User: The surface this binder covers is a helix with neighboring strands and loops on a GCN5-related N-acetyltransferase from Gloeothece.

The target sequence is: MEWNIRLANLEDFPQIHQLIKQVFEENSKYEMTEEGQKNFLLFIQTHELISRSQNGAEFWVCEADAKIVGVIEFAYYNHIYLYFVEKNYRGQGVGKALFNQIKTRVKGDITANSTAYALPVYLKLGFVQNGKLFTRKGISAYPVMYKRD

The starting minibinder, 86 residues long, is: MKTEEEIAEEFKEQLKILLKKALKEKGLDEVTEEEIEEFLDGQFEFFANIFFGGLNPFNEKIGYLNLVLPLKNRLVQVKVDLRKEQ

A model of the two together, with the target as the first chain:
């Protein structure tokens, strides 16, 4: 067993921030305006992650070799806010394992707002696009939904 | 009719008032208006979804938000009562 999924604890959030920031710098920022980049960087500051975790957001992480290599943030109303996997762990089932953990937490439909880069990942997980591409505060997204029976 | 963005902005302004009150009650007057605005801007999509998505999902038994703000070299926890002066 190379990695495991668990609920984040308080000590994890600096690493969660660094993981998300690293992925942002690698690719996500190129889908955002300067305004969008500023707003995203604010959204992922460590103290903002902690604040959301104390207000009902669940952060589940994938841990490998004492490092956090994947994260999913899930909160009200069955919505994924953040979903990132470290580059070297992509294509190995980490993202699917994180999403499967969320499916055990809720019974209703699950939504997210996907970047163009992430859209194929959501489609492979079984999401479908459920609205038009939109832009809000400099970030463009495809609304996607995972329907539950 | 107000847009979703206008409604979210009004909610952000209400949170700003409540946060300023909570900070003053804790003797944390050193937090500037700009720092409060920046914090709320970072969270506005999350809080707007909570407010306009229906029930308060933070466990309605408590009716508040537990916000964590940076102050110089420490993090400070501030409770904002969403039950407002009913």
């Amino acid at each position: 067993m190379e990695w495991n999924i668990r609920l984040a604890n308080l000590e994890d959030f600096p690493q969660i921030h660094q993981l998300i920031k690293q992925v942002f710098e690698e690719n996500s920022k190129y889908e955002m305006t300067e305004e969008g980049q500023k707003n995203f960087l604010l959204f992922i500051q460590t103290h903002e992650l902690i604040s959301r975790s104390q207000n009902g957001a669940e952060f589940w992480v994938c841990e490998a070799d004492a490092k956090i290599v994947g994260v999913i943030e899930f909160a009200y109303y069955n919505h994924i806010y953040l979903y990132f996997v470290e580059k070297n762990y992509r294509g190995q089932g980490v993202g699917k394992a994180l999403f499967n953990q969320i499916k055990t937490r809720v019974k209703g439909d699950i939504t997210a707002n996907s970047t163009a880069y992430a859209l194929p990942v959501y489609l492979k997980l079984g999401f479908v696009q459920n609205g038009k591409l939109f832009t809000r505060k400099g970030i463009s997204a495809y609304p996607v939904m995972y329907k539950r029976d | 009719m107000k847009t979703e963005e206008e409604i979210a902005e009004e909610f952000k302004e209400q949170l700003k008032i409540l946060l300023k009150k909570a900070l003053k009650e804790k003797g944390l007057d050193e937090v500037t208006e700009e720092e409060i605005e920046e914090f709320l801007d970072g969270q506005f999509e999350f809080f707007a979804n909570i407010f306009f998505g229906g029930l308060n999902p933070f466990n309605e038994k408590i009716g508040y938000l537990n916000l964590v703000l940076p102050l110089k070299n420490r993090l400070v926890q501030v409770k904002v009562d969403l039950r407002k002066e009913q």

How do the two meet?

Reply: Every structure and binding effect here is a prediction, and none of these binders has been made or tested. The binder's second helix lies against the target's Leu42, His47, Glu48, Ser51 and Arg52 and reaches Tyr76, Tyr81, Arg136 and Lys137. Its first strand runs past the target's His47, Ile50, Ser51 and Asn55. Each mutant is compared with the working design, the best so far.

User: The binder's Asn49 hydrogen-bonds to the target's Tyr81. What does N49M do?

Reply: It is predicted to be tolerated, with no clear gain, so the working design stays as it is. Methionine gives up the hydrogen bond and rests against the target's His79 and Tyr81. Nonpolar contact with those rings probably makes up for the loss.

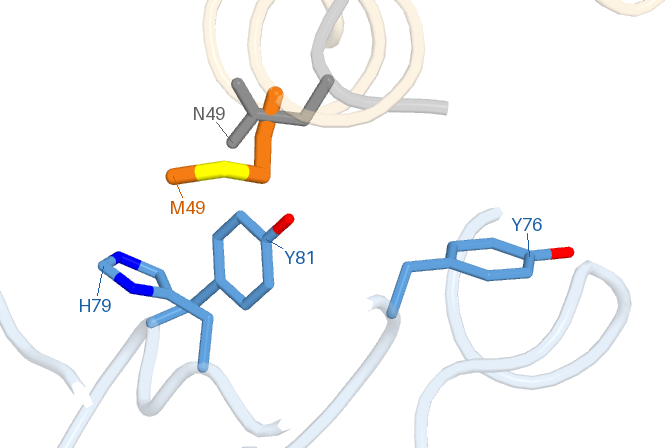
N49M near the target's Tyr76, His79 and Tyr81, with the old side chain gray, the new one orange and target residues blue. Each close-up shows one of several predicted models, with close polar atoms joined by dashes; only those that persist from model to model count as bonds in the text.

User: What about F58V/L67N? The binder's loop residue Phe58 has no lasting target contact, and its Leu67 only grazes the target's Ser51 and Asn55.

Reply: The calculation disfavors the pair and finds no reliable placement for the binder. Both substitutions remove hydrophobic bulk, which might unsettle the binder's own fold, but their effects cannot be separated.

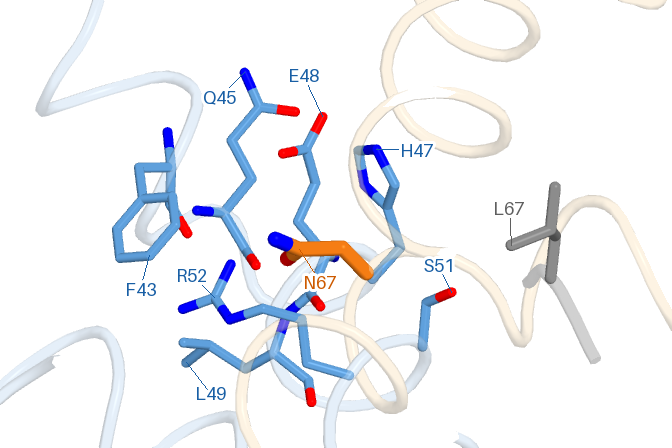
L67N, laid onto the earlier design's pose, near the target's His47, Glu48, Ser51 and Arg52.

User: Phe44 in the binder's second helix leans on the target's Lys137. How does F44A fare?

Reply: It is predicted to be damaging, and the binding pose becomes uncertain. Alanine suits a helix but fills little space, so the position may need a larger hydrophobic group, perhaps to support the binder itself.

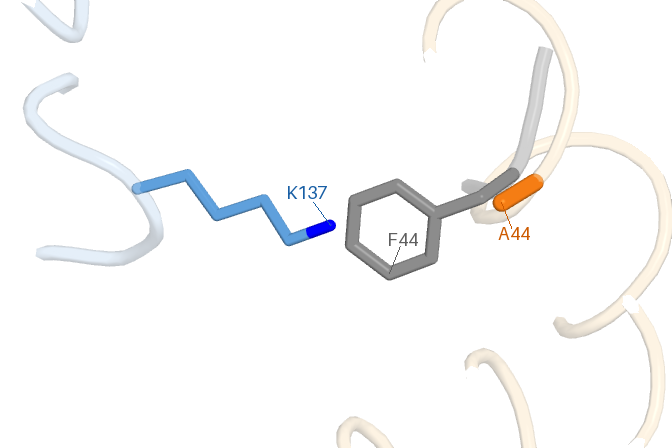
F44A beside the target's Lys137.

User: Further along that helix, the binder's Ile50 touches the target's Tyr76. What happens with I50V?

Reply: The modelled interface deteriorates, leaving no trustworthy pose. Valine is only one carbon smaller, but that reach may be needed to meet the target's aromatic loop.

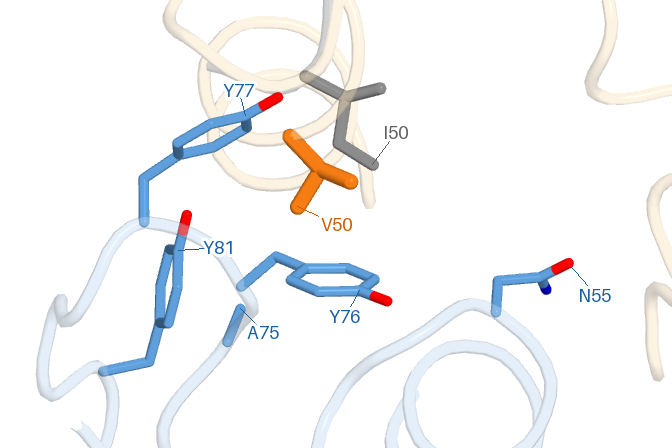
I50V among the target's Asn55, Tyr76, Tyr77 and Tyr81.

User: The binder's Gln43 lies against the target's Glu48 and Arg52, hydrogen-bonding to both and to the Glu48 backbone. What does Q43F do?

Reply: The calculation favors it, and it becomes the working design. Phenylalanine keeps a main-chain hydrogen bond to the target's Glu48 and settles against Ser51 and Arg52. A flat ring can cover an arginine side chain well, which may be worth more than exposed hydrogen bonds that compete with water.

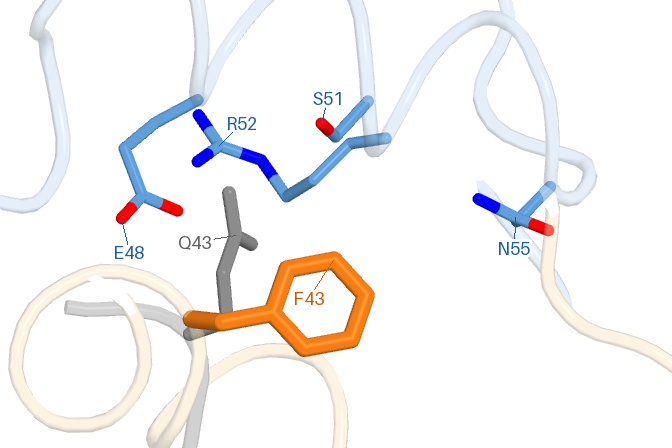
Q43F with the target's Glu48, Ser51, Arg52 and Asn55.

User: The binder's Phe58 still makes no consistent contact with the target. What comes of F58Y?

Reply: This mutant is disfavored by the calculation. Tyrosine finds no lasting partner on the target either, so the contacts do not explain the result.

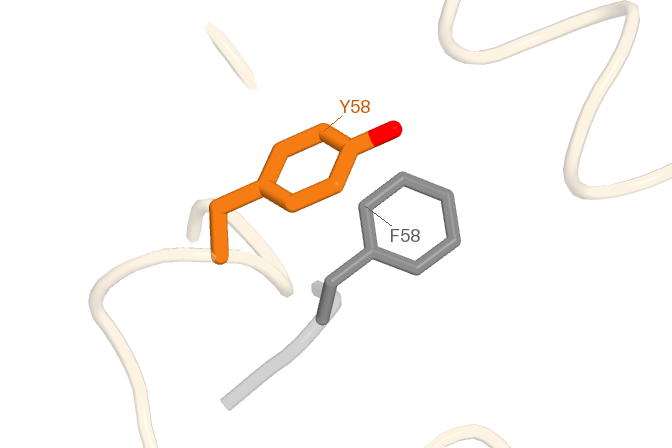
F58Y, with no target residue close enough to be drawn.

User: Consider E38L/P70Y. The binder's helical Glu38 brushes the target's Leu42 and Glu48, and Pro70 in its first strand sits against the target's His47.

Reply: Together they are predicted to be damaging. Leucine meets the target's Leu42 and tyrosine still meets His47, so the contacts offer no clear cause. Losing proline's backbone constraint could matter, but neither substitution is examined alone.

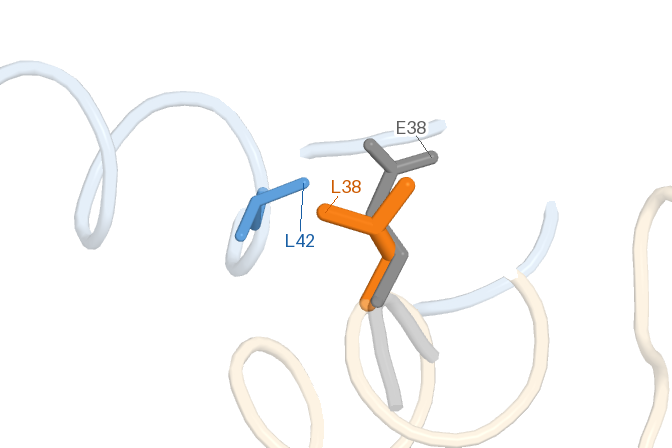
E38L next to the target's Leu42.

User: The binder's Glu45 touches the target's Phe43 and forms a salt bridge with Arg136. Its neighbor Phe46 nestles among the target's Arg52, Asn55, Ala57, Ala75 and Tyr81. How does E45D/F46L do?

Reply: The modelled interface deteriorates sharply, and the binder has no dependable pose. Aspartate keeps the charge with less reach, while leucine keeps the hydrophobicity without the broad ring. Either could spoil a close fit, and the pair does not show which.

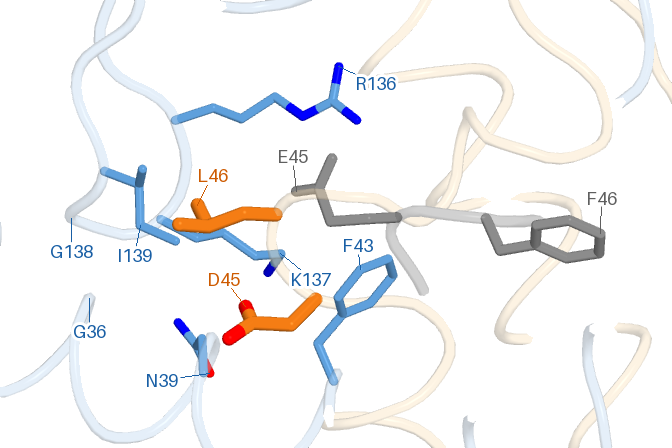
E45D/F46L, laid onto the earlier design's pose, with the target's Asn39, Phe43, Arg136 and Lys137.

User: And D41Q/L67I? The binder's helical Asp41 just reaches the target's Leu42, and its strand residue Leu67 skims the target's Ser51 and Asn55.

Reply: The pair is predicted to be advantageous and joins Q43F in the working design. Glutamine hydrogen-bonds to the target's Asn39 and lies against Leu42. Isoleucine only grazes the target's Ser51, and the binder's Phe39 loses touch with the target's His47. The longer, neutral glutamine may suit this partly hydrophobic spot, and isoleucine generally suits strands, so either could contribute.

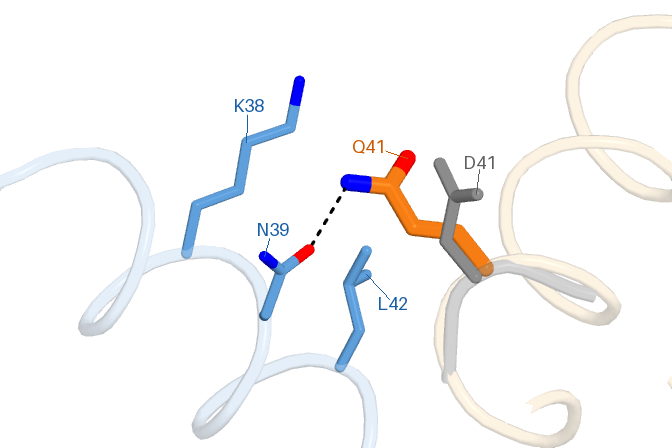
D41Q with the target's Lys38, Asn39 and Leu42.

User: The binder's Phe43 covers the target's Ser51 and Arg52 and has a main-chain hydrogen bond to Glu48. What is the effect of F43S?

Reply: The calculation disfavors it. Serine keeps that bond and hydrogen-bonds to the target's Glu48 and Arg52, but loses Ser51. Contacts shift elsewhere too, including a new salt bridge from the binder's Glu45 to the target's Lys137. As with glutamine, polar bonds here seem a poor substitute for the ring's coverage.

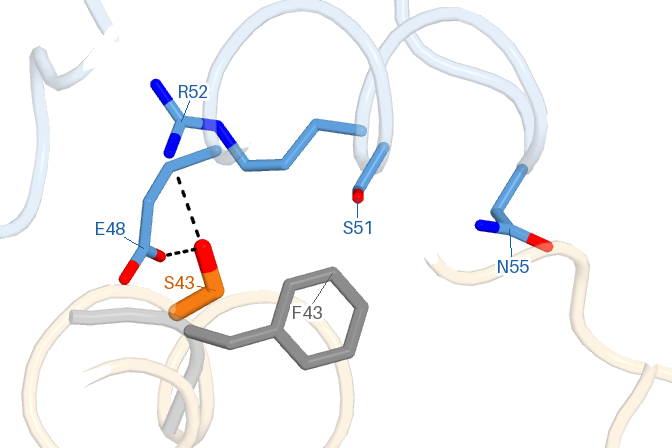
F43S with the target's Glu48, Ser51, Arg52 and Asn55.

User: What about E45W/F46Y? The binder's Glu45 pairs with the target's Arg136, and Phe46 occupies the pocket between the target's Arg52, Asn55, Ala57, Ala75 and Tyr81.

Reply: With both substitutions, the modelled interface deteriorates. Tryptophan rests against the target's Phe43, Arg136 and Lys137 but cannot form the salt bridge. Tyrosine keeps the pocket contacts and adds hydrogen bonds to the backbone of the target's Asn55 and Ala57. The lost charge or a crowded hydroxyl might outweigh these additions.

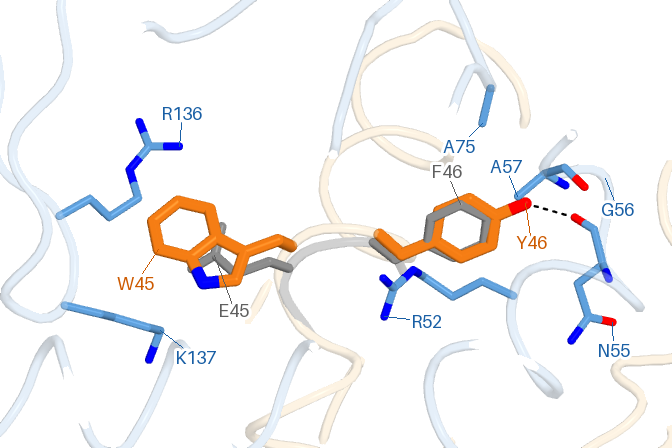
E45W/F46Y with the target's Arg52, Asn55, Ala57, Ala75, Arg136 and Lys137.

User: Now that the working design carries D41Q/L67I, how does F58Y fare? The binder's Phe58 remains without a steady target partner.

Reply: It is again predicted to be damaging. Tyrosine stays clear of the target, although the binder's Glu45 gains a salt bridge to the target's Lys137. The cause may lie within the binder's loop, but the contacts do not reveal it.

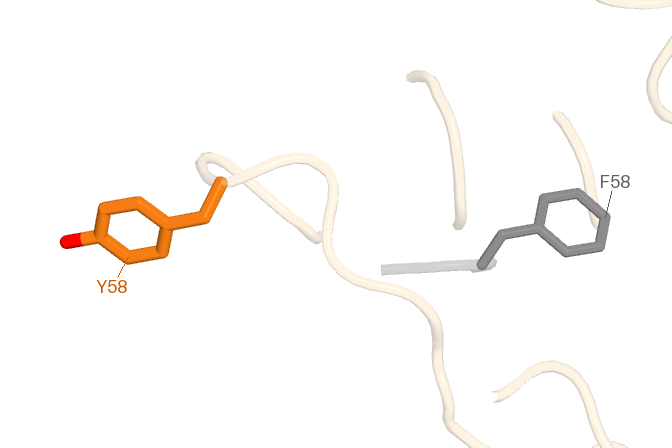
F58Y, with the old binder laid onto the new pose and no target residue near enough to draw.

User: Gly42, in the binder's second helix, makes only faint contact with the target's Leu42, Phe43 and Glu48. What does G42N do?

Reply: The calculation strongly disfavors it and cannot place the binder with confidence. Glycine probably lets the two helices approach closely, leaving no room for asparagine. A residue with little contact can still matter by being small.

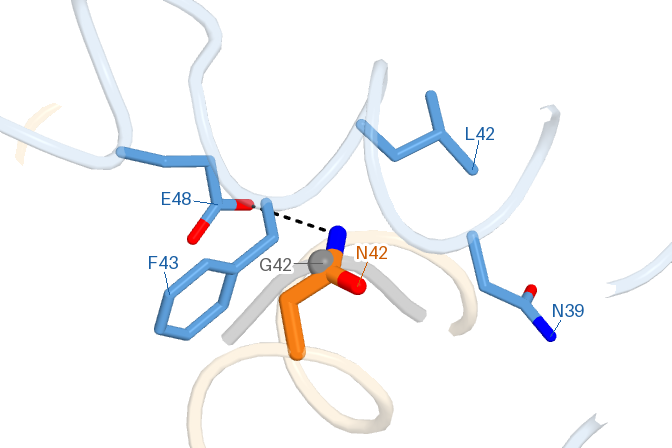
G42N facing the target's Asn39, Leu42, Phe43 and Glu48.

User: What happens with F43K? The binder's Phe43 lies over the target's Ser51 and Arg52, with its main chain bonded to Glu48.

Reply: Lysine is predicted to be severely damaging, and no convincing pose emerges. It could in principle pair with the target's Glu48, but it also removes the ring and brings positive charge near Arg52. That may explain why it does worse than neutral serine.

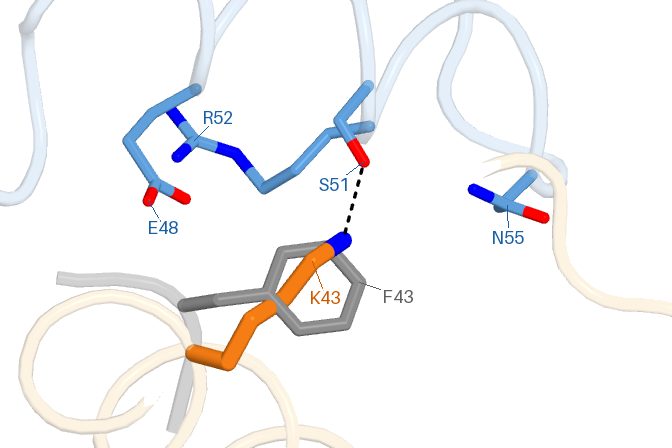
F43K with the target's Glu48, Ser51, Arg52 and Asn55.

User: The binder's Gln41 hydrogen-bonds to the target's Asn39 and touches Leu42. How about Q41R?

Reply: The modelled interface deteriorates. Arginine keeps both contacts and forms a salt bridge with the target's Glu35, but it also presses against the positively charged Lys38. Meanwhile the binder's Leu55 stops nestling against the target's Tyr77. Repulsion from the lysine may outweigh the new bridge.

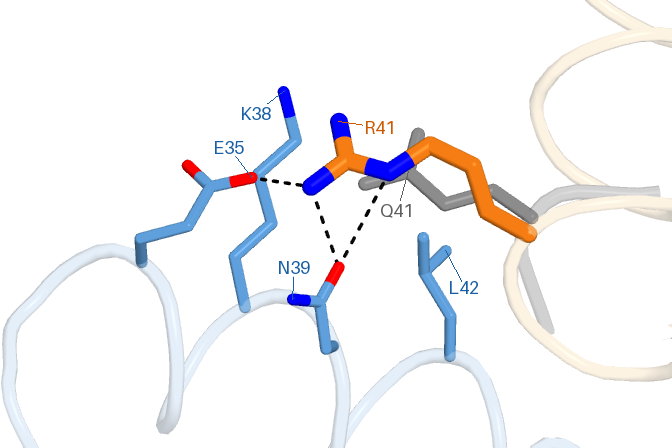
Q41R with the target's Glu35, Lys38, Asn39 and Leu42.

User: The binder's loop residue Leu55 contacts the target's Tyr76 and Tyr77, with a backbone hydrogen bond to the latter. What does L55M do?

Reply: The calculation sees little difference, so the working design keeps leucine. Methionine retains only the side-chain contact with the target's Tyr77. This edge of the interface seems to accept either hydrophobic residue.

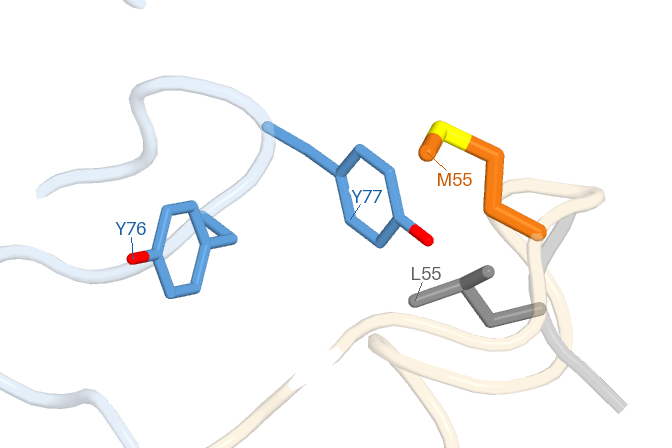
L55M beside the target's Tyr76 and Tyr77.

User: In the working design, the binder's Phe44 only brushes the target's Lys137. What comes of F44M?

Reply: The modelled interface improves, and the substitution is carried forward. Methionine itself has no lasting target contact. However, the binder's Glu45 gains a salt bridge to the target's Lys137, and the binder's Glu38 and Phe39 regain the target's Leu42 and His47, respectively. The binder's Asn49 loses the target's Tyr81, and its Leu55 loses Tyr76. The benefit looks indirect: methionine may keep the bulk that alanine lacks while letting the helix settle differently.

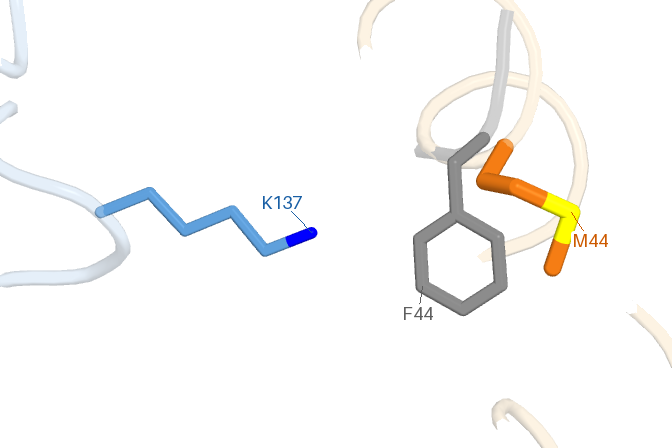
F44M near the target's Lys137.

User: Which design is best overall?

Reply: The one carrying D41Q/Q43F/F44M/L67I. The calculation strongly favors it over the start and is confident about its interface.

Its sequence is: MKTEEEIAEEFKEQLKILLKKALKEKGLDEVTEEEIEEFLQGFMEFFANIFFGGLNPFNEKIGYLNIVLPLKNRLVQVKVDLRKEQ

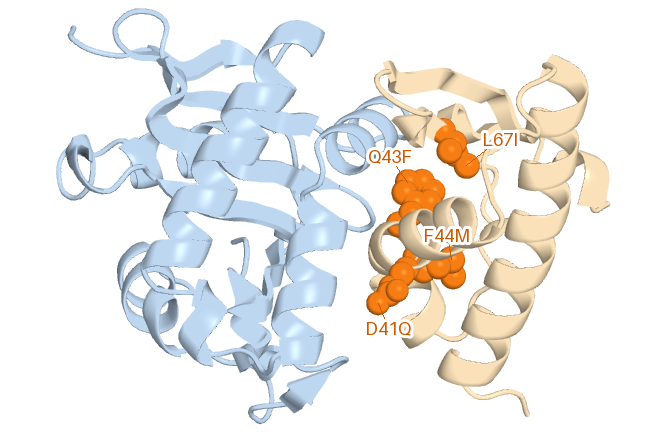
The whole final complex, with the target pale blue, the binder pale orange and side chains that differ from the start as orange spheres.

User: So what does this target want from a binder?

Reply: The predictions favor a closely fitted helix with hydrophobic side chains at its center. Binder position 43 does best with phenylalanine over the target's Ser51 and Arg52, and position 50 prefers isoleucine to valine beside the target's Tyr76 and Tyr77. Glycine at binder position 42 appears to allow the close approach, while position 44 favors a sizeable, flexible methionine.

The predictions also favor keeping the binder's Phe46 in the pocket by the target's Ala57, Ala75 and Tyr81, and its Glu45 against the target's Arg136 and Lys137, though these two are only changed together. Neutral glutamine at binder position 41 suits the target's Asn39 and Leu42, and is favored alongside isoleucine at 67. The binder's Asn66, Val68 and Pro70 complete the modelled interface along the target's helix and Asn55, and binder positions 49 and 55 tolerate methionine.

In the binder, the calculation argues against positive charge at 41 or 43, serine at 43, asparagine at 42, smaller side chains like alanine at 44 or valine at 50, and tyrosine at 58. Added hydrogen bonds or salt bridges do not by themselves ensure better predicted binding.